Antibody Fv edits against a YCII-related domain-containing protein

The target, a YCII-related domain-containing protein: MTQSFFLIQYVQTGSNALREEKRGEHIAYRKGLGEALALAGPLLDDEGRPVGSVIILAAGSKADADRLATGDPFVEAGLLALESIKPMRIAAMVPPRP

The starting Fv: VH: QVQLQQPGAELVKPGASVKLSCKASGYDFEYVYFHWVKQRPGRGLEWIGRISPDSGRTAYNEKFKSKATLTVDKPSSTAYMALSSLTSADSAVYYCARTDARLIDNEDYWGQGTTLTVSS VL: QAVVTQESALTTSPGETVTLTCRSSTGLDIKLMLVNWVQEKPDHLFTGLIGGRSNRVPGVPARFSGSLIGDKAALTITGGQTEDEAIYFCALQWDALRVFGGGTKLTVL

Computed backbone of the complex, before any changes:
Amino acid sequence: MTQSFFLIQYVQTGSNALREEKRGEHIAYRKGLGEALALAGPLLDDEGRPVGSVIILAAGSKADADRLATGDPFVEAGLLALESIKPMRIAAMVPPRP
Amino acid sequence: QVQLQQPGAELVKPGASVKLSCKASGYDFEYVYFHWVKQRPGRGLEWIGRISPDSGRTAYNEKFKSKATLTVDKPSSTAYMALSSLTSADSAVYYCARTDARLIDNEDYWGQGTTLTVSS
Amino acid sequence: QAVVTQESALTTSPGETVTLTCRSSTGLDIKLMLVNWVQEKPDHLFTGLIGGRSNRVPGVPARFSGSLIGDKAALTITGGQTEDEAIYFCALQWDALRVFGGGTKLTVL
């Protein structure tokens, strides 16, 4: 079975205060994705404040990726709204360095 | 085609409780939020709260937290709102509306409303 | 408690462009909110026009557009028609809360 990757982008739809309050649930969600999660992080404005989120997720289909993406507790809490899901290939990846 | 069916009217006495229904059809019941909205003449629209059928989790307008209880029955695709300790101030038209967690699909689909009259 | 403010009434003419606005009292950046625009016509007929921020609901005429202008959300009707006479509500959504504006009565003369 060939596994595909999906670029998933969210827009923030809530306060940073609530985002900090719910952060633990969000981290647990990401851990639950396990090896399917290739990359995750907040999108930031020019002042370094969160304005969204991105993940790169391995899934069997776009529908499966959609289901996993909307399962984020931040979506349930009204802090993130799904903006787009696009299939992609990972051509290179270099881990961030200290 | 998305449809939200609500009963047209309910007549109840002060002090009683009522359970209003909103039957959904024409799409998956999962991945959506059901909202309840109160409209009184000259008072605009007041959001009461929402429920996620997937998790049963709710969010309420603080004003309605002790008045309204939202539930769902997934097998029947029906959302419910129970209103307690009814007074004349609860007389209004109550709508259910549906939105989605996804930005592109986050449009409102509205029921036709239930007219609740609280009267002796 | 948060208040969402809209113009109470606006008047336009067929073929003219009109912009309705929607602002919250919260101080939260409008870019961190979802904005829905809903039309109310007689017999309590509510129809969604714009969802998310600017996504037109399928079947809604192209003359309706949603945008953000400064600290406000805006609904623009380009080349308004007589059937556009209605009450228009915005709903702002953040932190799983949703607040409706007071509604704008649009008259088309």

The site combined helix, strand and loop. In the starting model, the heavy chain met the target's helical residues D66, T70 and E76 and paired with its strand backbone at L82. The light chain lay along target Q12 to S15 and reached L18. Numbering is sequential along each chain shown, not by an antibody scheme, and binder residues are labelled heavy or light. All structures and binding effects here were computed, and none was measured. Each candidate was built on the incumbent, the best design up to that point.

In the heavy R50->V + heavy R57->G candidate, predicted recognition of the target was far poorer than in the incumbent. Both CDR-H2 arginines had engaged target E76, heavy R50 by a hydrogen bond to its backbone and heavy R57 by resting against it. Valine and glycine offer neither reach nor positive charge, which may have left the glutamate unsupported. The candidate could not be placed reliably and was dropped.

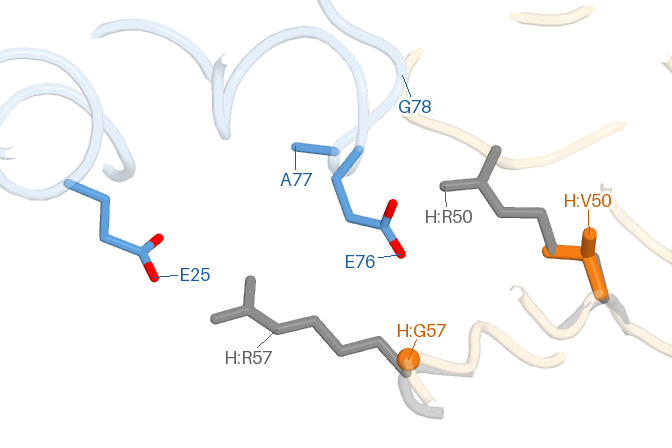
Heavy R50->V + heavy R57->G overlaid on the incumbent's pose near target E76 and A77, with old side chains gray, new ones orange and target residues blue. Each close-up shows one of several predicted models, with close polar atoms joined by dashes; the text goes by what most predictions agree on, which may be fewer bonds.

The next candidate was heavy R102->M + light A96->I. Relative to the incumbent, its predicted affinity was sharply lowered. Heavy R102 had formed a salt bridge with target D66 and leaned on T70, while light A96 had only grazed target A77 and G78. No dependable complex emerged, so either the lost charge or the added bulk could have been responsible.

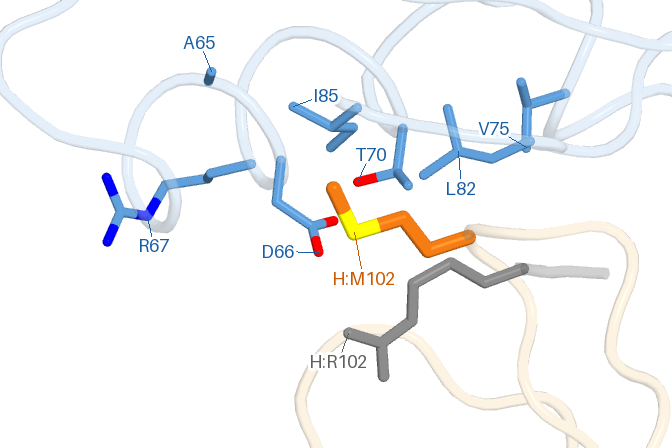
Heavy R102->M overlaid on the incumbent's pose near target D66, T70 and L82.

Against the incumbent, light D95->T was predicted to make a much poorer binder. This CDR-L3 aspartate had paired with the backbone of target T13, hydrogen bonded to the backbone and side chain of S15, and nestled against G14 and L18. Threonine gave no trustworthy binding arrangement. It branches close to the main chain and probably could not reproduce the aspartate's hydrogen bond geometry.

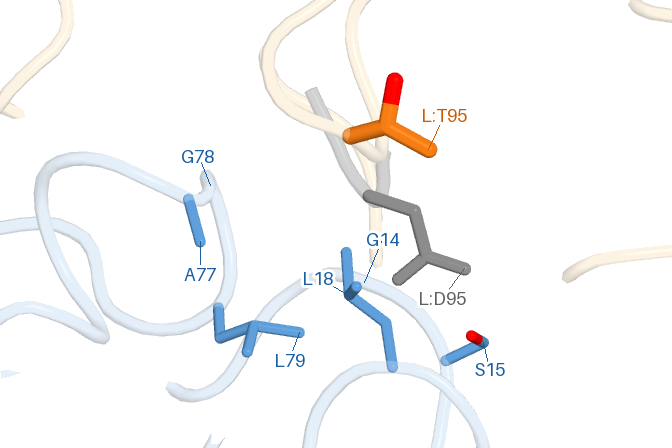
Light D95->T beside target G14, S15 and L18.

Given light W94->N, binding was expected to be greatly diminished from the incumbent's. The CDR-L3 tryptophan had merely brushed target T13 and G14, yet without it the Fv's placement became uncertain. Such slight contacts did not explain the loss, though the large ring may have supported the loop carrying light D95.

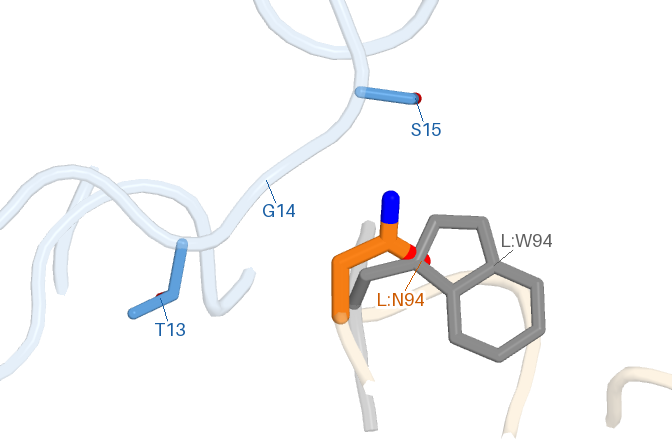
Light W94->N beside target T13, G14 and S15.

With heavy Y33->R + heavy R102->M, modelled recognition was far poorer than the incumbent's. Heavy Y33, in CDR-H1, had made faint contact with target V75 and E76, and methionine could not keep the salt bridge from heavy R102 to target D66. The complex was again unresolved. This repeated result cast suspicion on the methionine, although it was never tried alone.

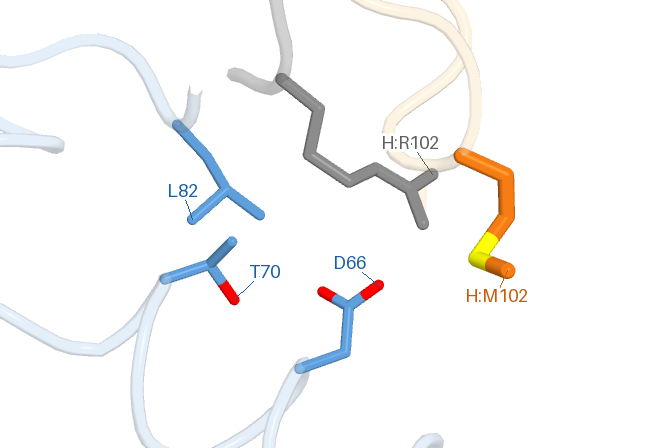
Heavy R102->M superimposed on the incumbent's pose, with target D66, T70 and L82.

For light K31->R + light A96->I, computed affinity fell far below the incumbent's. Both positions had been peripheral, light K31 in CDR-L1 near target Q12 and light A96 in CDR-L3 near target A77 and G78. No credible pose was available to inspect. Since arginine preserves the lysine's charge, crowding by isoleucine seemed the likelier cause, but the edits were not separated.

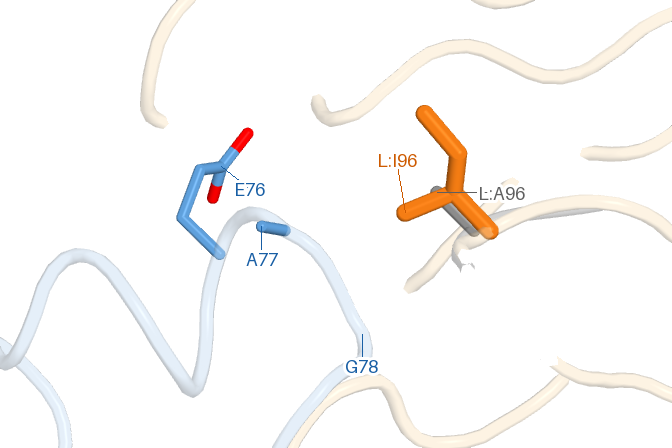
Light A96->I beside target E76, A77 and G78.

Compared with the incumbent, light L28->N + light W94->T was predicted to leave a much weaker binder. Light L28 had rested on target S15, and light W94 had skirted target T13 and G14. The candidate found no settled position. Trading both hydrophobic side chains for polar ones may have loosened the light chain surface facing this target loop.

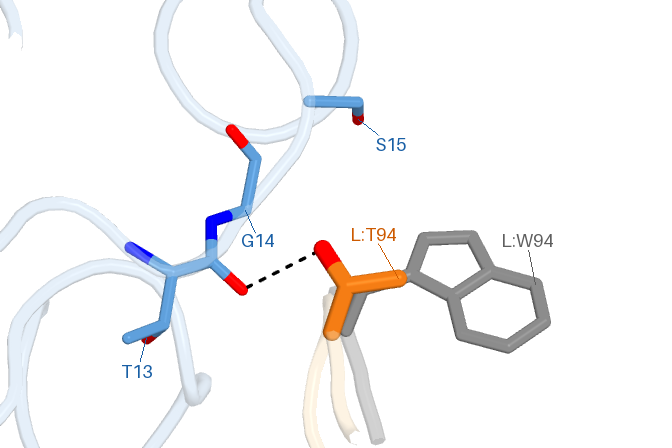
Light W94->T beside target T13, G14 and S15.

Given heavy Y33->M, expected binding was essentially unaltered from the incumbent's. The tyrosine's glancing contact with target V75 and E76 disappeared, and methionine made no lasting contact of its own. Elsewhere, heavy R102 gained contact with target V75, and heavy I104 with target E83. The tyrosine appeared dispensable in this setting, but the edit brought no advantage and was not kept.

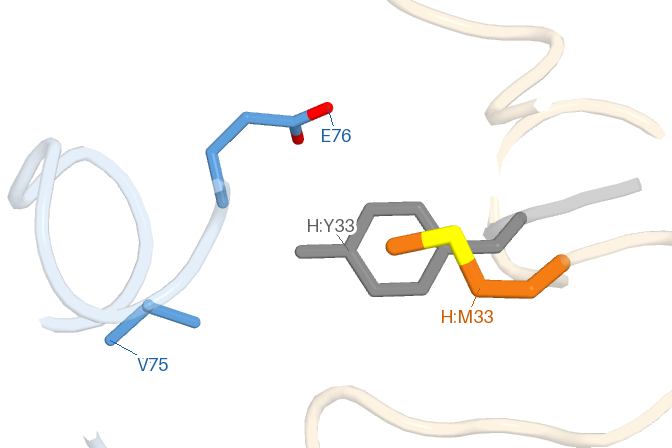
Heavy Y33->M beside target V75 and E76.

In the light L34->T candidate, predicted recognition was about equal to the incumbent's. Leucine and threonine both sat against target T13, suggesting that a smaller, more polar side chain could supply this CDR-L1 contact just as well. The incumbent kept its leucine.

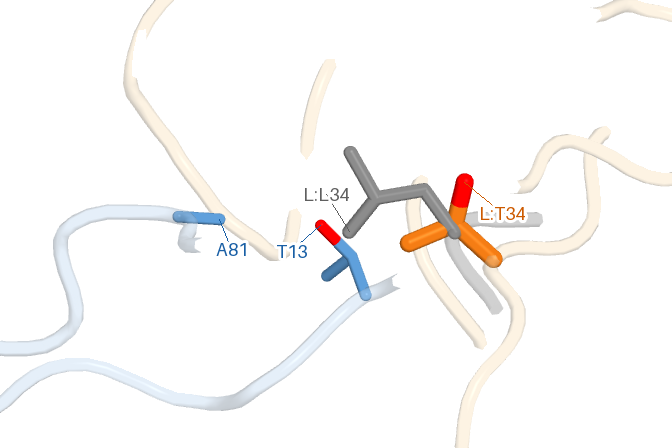
Light L34->T beside target T13 and A81.

Next came light L32->G + light A96->P. Relative to the incumbent, modelled affinity was steeply lowered. Light L32 had lain against target Q12 and shared a backbone hydrogen bond with G14, while light A96 had sat at the fringe of target A77 and G78. No reliable complex formed in the model. Glycine frees a backbone and proline restricts it, so either might have distorted its loop.

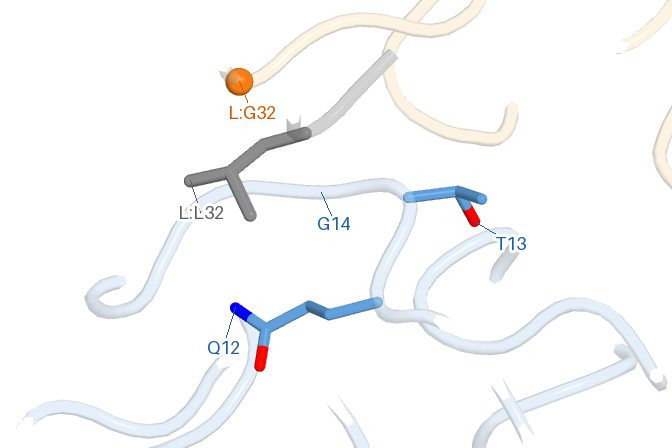
Light L32->G overlaid on the incumbent's pose near target Q12, T13 and G14.

Against the incumbent, heavy Y33->T + heavy S55->D was predicted to give a far poorer binder. Heavy S55 in CDR-H2 had hydrogen bonded to target E76, which heavy Y33 had touched only lightly. The new contacts could not be established. An aspartate would plausibly repel that glutamate, although a contribution from the threonine could not be excluded.

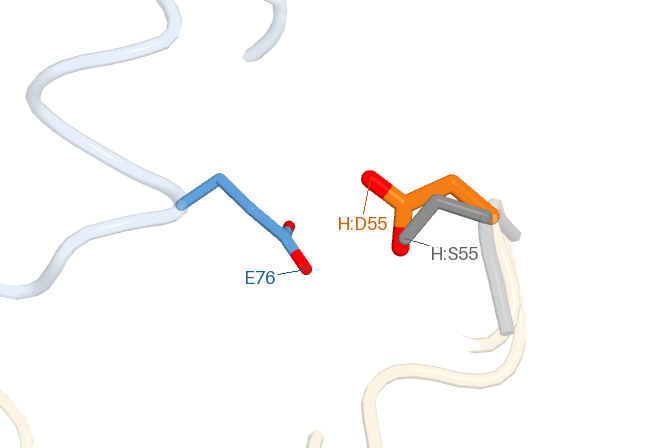
Heavy S55->D overlaid on the incumbent's pose near target E76.

Given heavy A101->W + light D95->Q, binding was expected to fall far short of the incumbent's. Heavy A101 in CDR-H3 had just reached target V75, A81 and L82, whereas light D95 had been closely bonded to the target loop at T13 and S15. The candidate had no convincing fit. Tryptophan may have been too bulky, or glutamine too long to preserve the loop's hydrogen bonds.

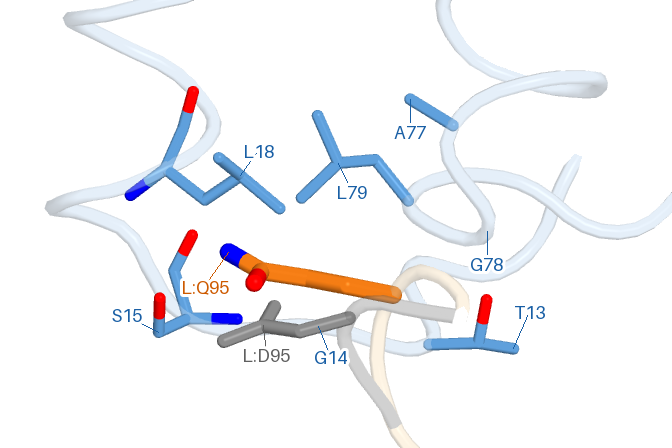
Light D95->Q overlaid on the incumbent's pose near target T13, S15 and L18.

With heavy S55->G + light L28->I, computed recognition roughly matched the incumbent's. Glycine gave up the hydrogen bond to target E76, and isoleucine only skimmed target S15, where leucine had sat more firmly. Neither original contact therefore seemed essential, which argued against the lost serine bond as the explanation for the earlier heavy S55->D candidate. The starting design remained the incumbent.

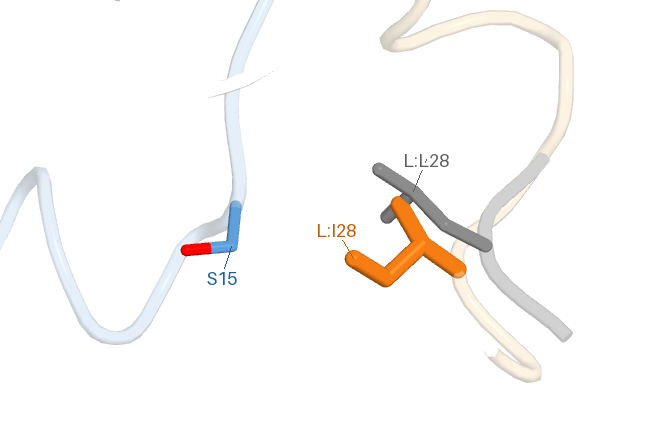
Light L28->I beside target S15.

The next edit was heavy A101->K. Relative to the incumbent, predicted affinity was greatly raised. Where alanine had scarcely reached the target, lysine lay along target T70 and V75, formed a salt bridge with E76 and made a backbone hydrogen bond with L82. Heavy Y31 also came against target D66. A slender, flexible chain with a positive tip apparently suited this route to the glutamate, which a rigid tryptophan may not have. This candidate became the incumbent.

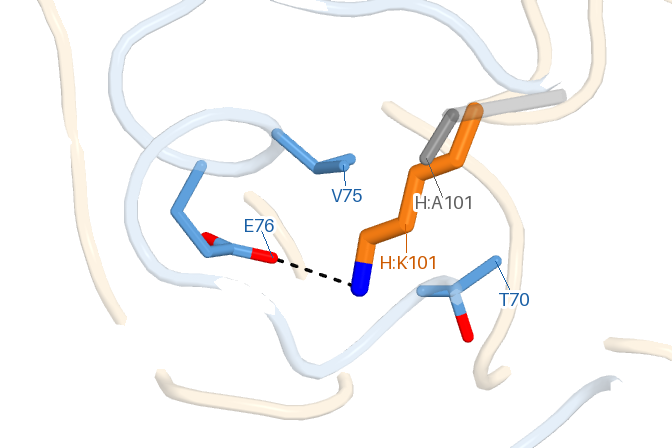
Heavy A101->K beside target T70, V75 and E76.

Against that incumbent, heavy R57->N + light L32->R was predicted to make a better binder. Heavy N57 kept the contact with target E76 and added a hydrogen bond to it. Light R32 retained the leucine's contacts with target Q12 and V51, extended to V11, and hydrogen bonded to the backbones of Q12 and G14 in place of the earlier main-chain pairing with G14.

Nearby, heavy Y33 gained a hydrogen bond to the target E76 backbone, and heavy R102 met target T70. However, heavy K101 drew away from target T70 and V75, heavy Y31 left target D66, and heavy D54 now had its negative charge close to target E76. The new hydrogen bonds may have outweighed those costs. Neither edit could be credited alone, and both were carried forward.

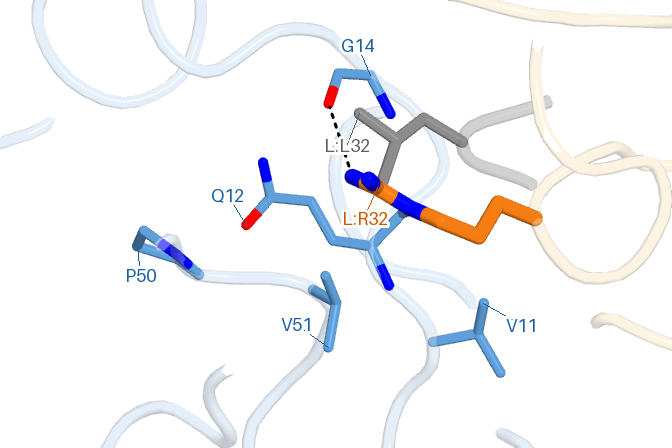
Light L32->R beside target V11, Q12, G14 and V51.

Given heavy N57->K + light D95->N, expected binding was about the same as the incumbent's. Lysine still touched target E76 but lacked the hydrogen bond. Light N95 preserved the bonds to target T13 and S15 and the contact with L18, while fitting less closely against G14 and S15. Asparagine nearly matches aspartate in outline, unlike threonine or glutamine, so shape seemed to matter more there than charge. Neither edit was adopted.

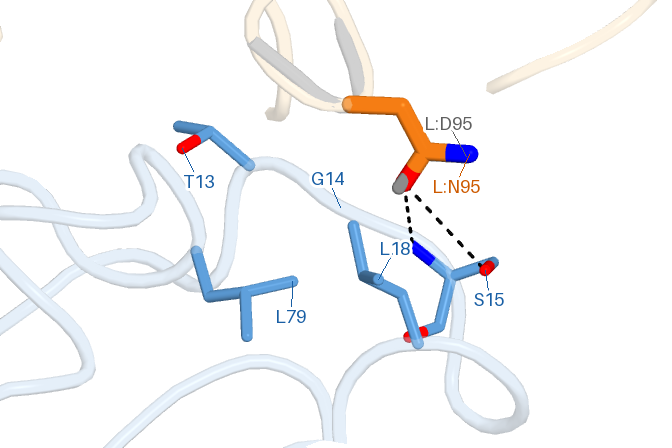
Light D95->N beside target T13, G14, S15 and L18.

In the heavy Y33->I + heavy R102->H candidate, modelled recognition was poorer than in the incumbent. Heavy Y33 had by now been bonding to the backbones of target V75 and E76, whereas isoleucine held no consistent contact. Histidine touched target D66 and L82, but replaced the D66 salt bridge with a hydrogen bond and lost the T70 contact and L82 backbone pairing. Heavy N57 also released target E76, and heavy I104 left target V11. New contacts from heavy K101 to target T70 and heavy L103 to target E83 evidently did not compensate, and the incumbent stood.

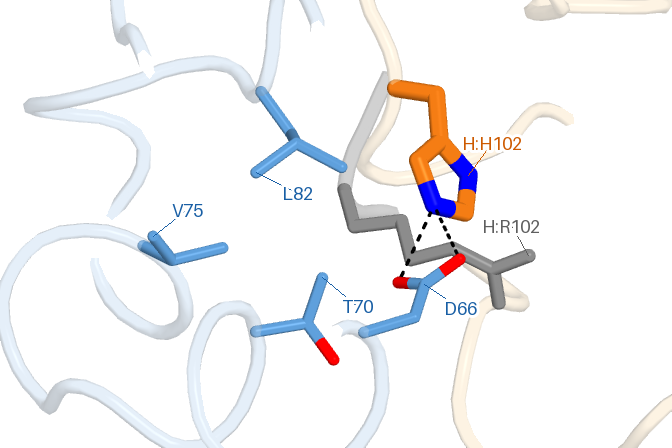
Heavy R102->H beside target D66, T70 and L82.

For heavy Y33->F + heavy D54->N, predicted affinity was raised relative to the incumbent. Phenylalanine gave up the tyrosine's hydrogen bonds and settled against target E76, while heavy N54 turned a like-charge approach to that glutamate into a hydrogen bond. Heavy Y31 gained contact with target D66 and R67, and heavy R50 bonded to the target A77 backbone. Lost were the hydrogen bonds from heavy N57 to target E76 and heavy R102 to target L82, along with the heavy I104 contact with target V11. Relief of repulsion was a plausible cause of the gain, though the ring's contribution could not be separated. Both edits were kept.

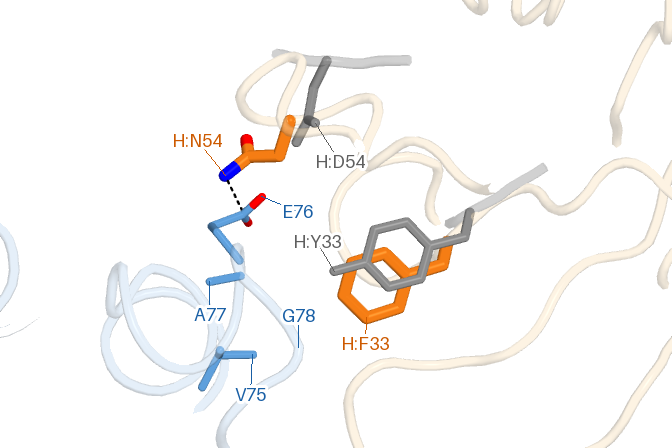
Heavy Y33->F + heavy D54->N beside target V75, E76 and A77.

The best design overall carried heavy Y33->F + heavy D54->N + heavy R57->N + heavy A101->K + light L32->R. It was predicted to bind far better than the start, and its interface was modelled with confidence.

Its sequence: VH: QVQLQQPGAELVKPGASVKLSCKASGYDFEYVFFHWVKQRPGRGLEWIGRISPNSGNTAYNEKFKSKATLTVDKPSSTAYMALSSLTSADSAVYYCARTDKRLIDNEDYWGQGTTLTVSS VL: QAVVTQESALTTSPGETVTLTCRSSTGLDIKRMLVNWVQEKPDHLFTGLIGGRSNRVPGVPARFSGSLIGDKAALTITGGQTEDEAIYFCALQWDALRVFGGGTKLTVL

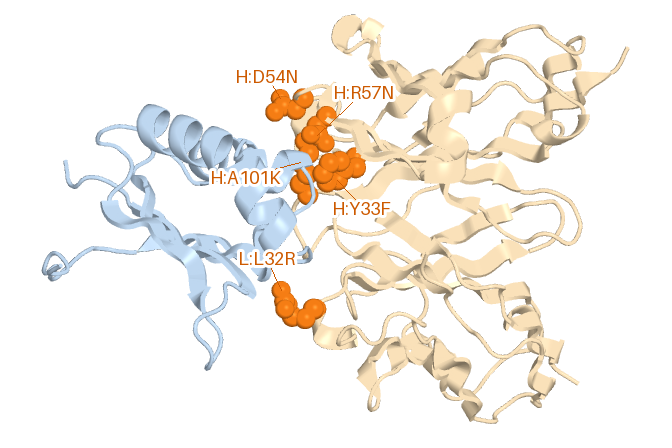
The whole final complex, with the target pale blue, the binder pale orange and side chains that differ from the start as orange spheres.

The predictions favored surrounding target E76 with positive charge and hydrogen bond donors. The clearest evidence was for lysine at heavy 101, the only gain traced to a single edit. In the final model, heavy S52, N54 and S55 supplied neutral donors, heavy F33 and N57 flanked the glutamate, and heavy R50 held the neighboring target A77 backbone. Complementary charges also paired heavy R102 with target D66 and heavy E30 with target R67, while the main chain of heavy K101 and L103 bonded to target L82.

On the light chain, the predictions favored an aspartate or similarly shaped asparagine at light 95 for the target's T13 to S15 loop, with tryptophan beside it at light 94. Arginine at light 32 belonged to a favorable pair, though only its contact with target V51 persisted in the final model. Light 28 tolerated isoleucine, light 34 threonine and heavy 55 glycine.

The changes most clearly disfavored were threonine at light 95 and a small polar residue at light 94. On the weaker evidence of paired edits, the predictions also argued against placing acidic side chains beside target E76, removing the arginines at heavy 50 or heavy 102, putting a bulky ring at heavy 101, or introducing glycine at light 32 or isoleucine or proline at light 96.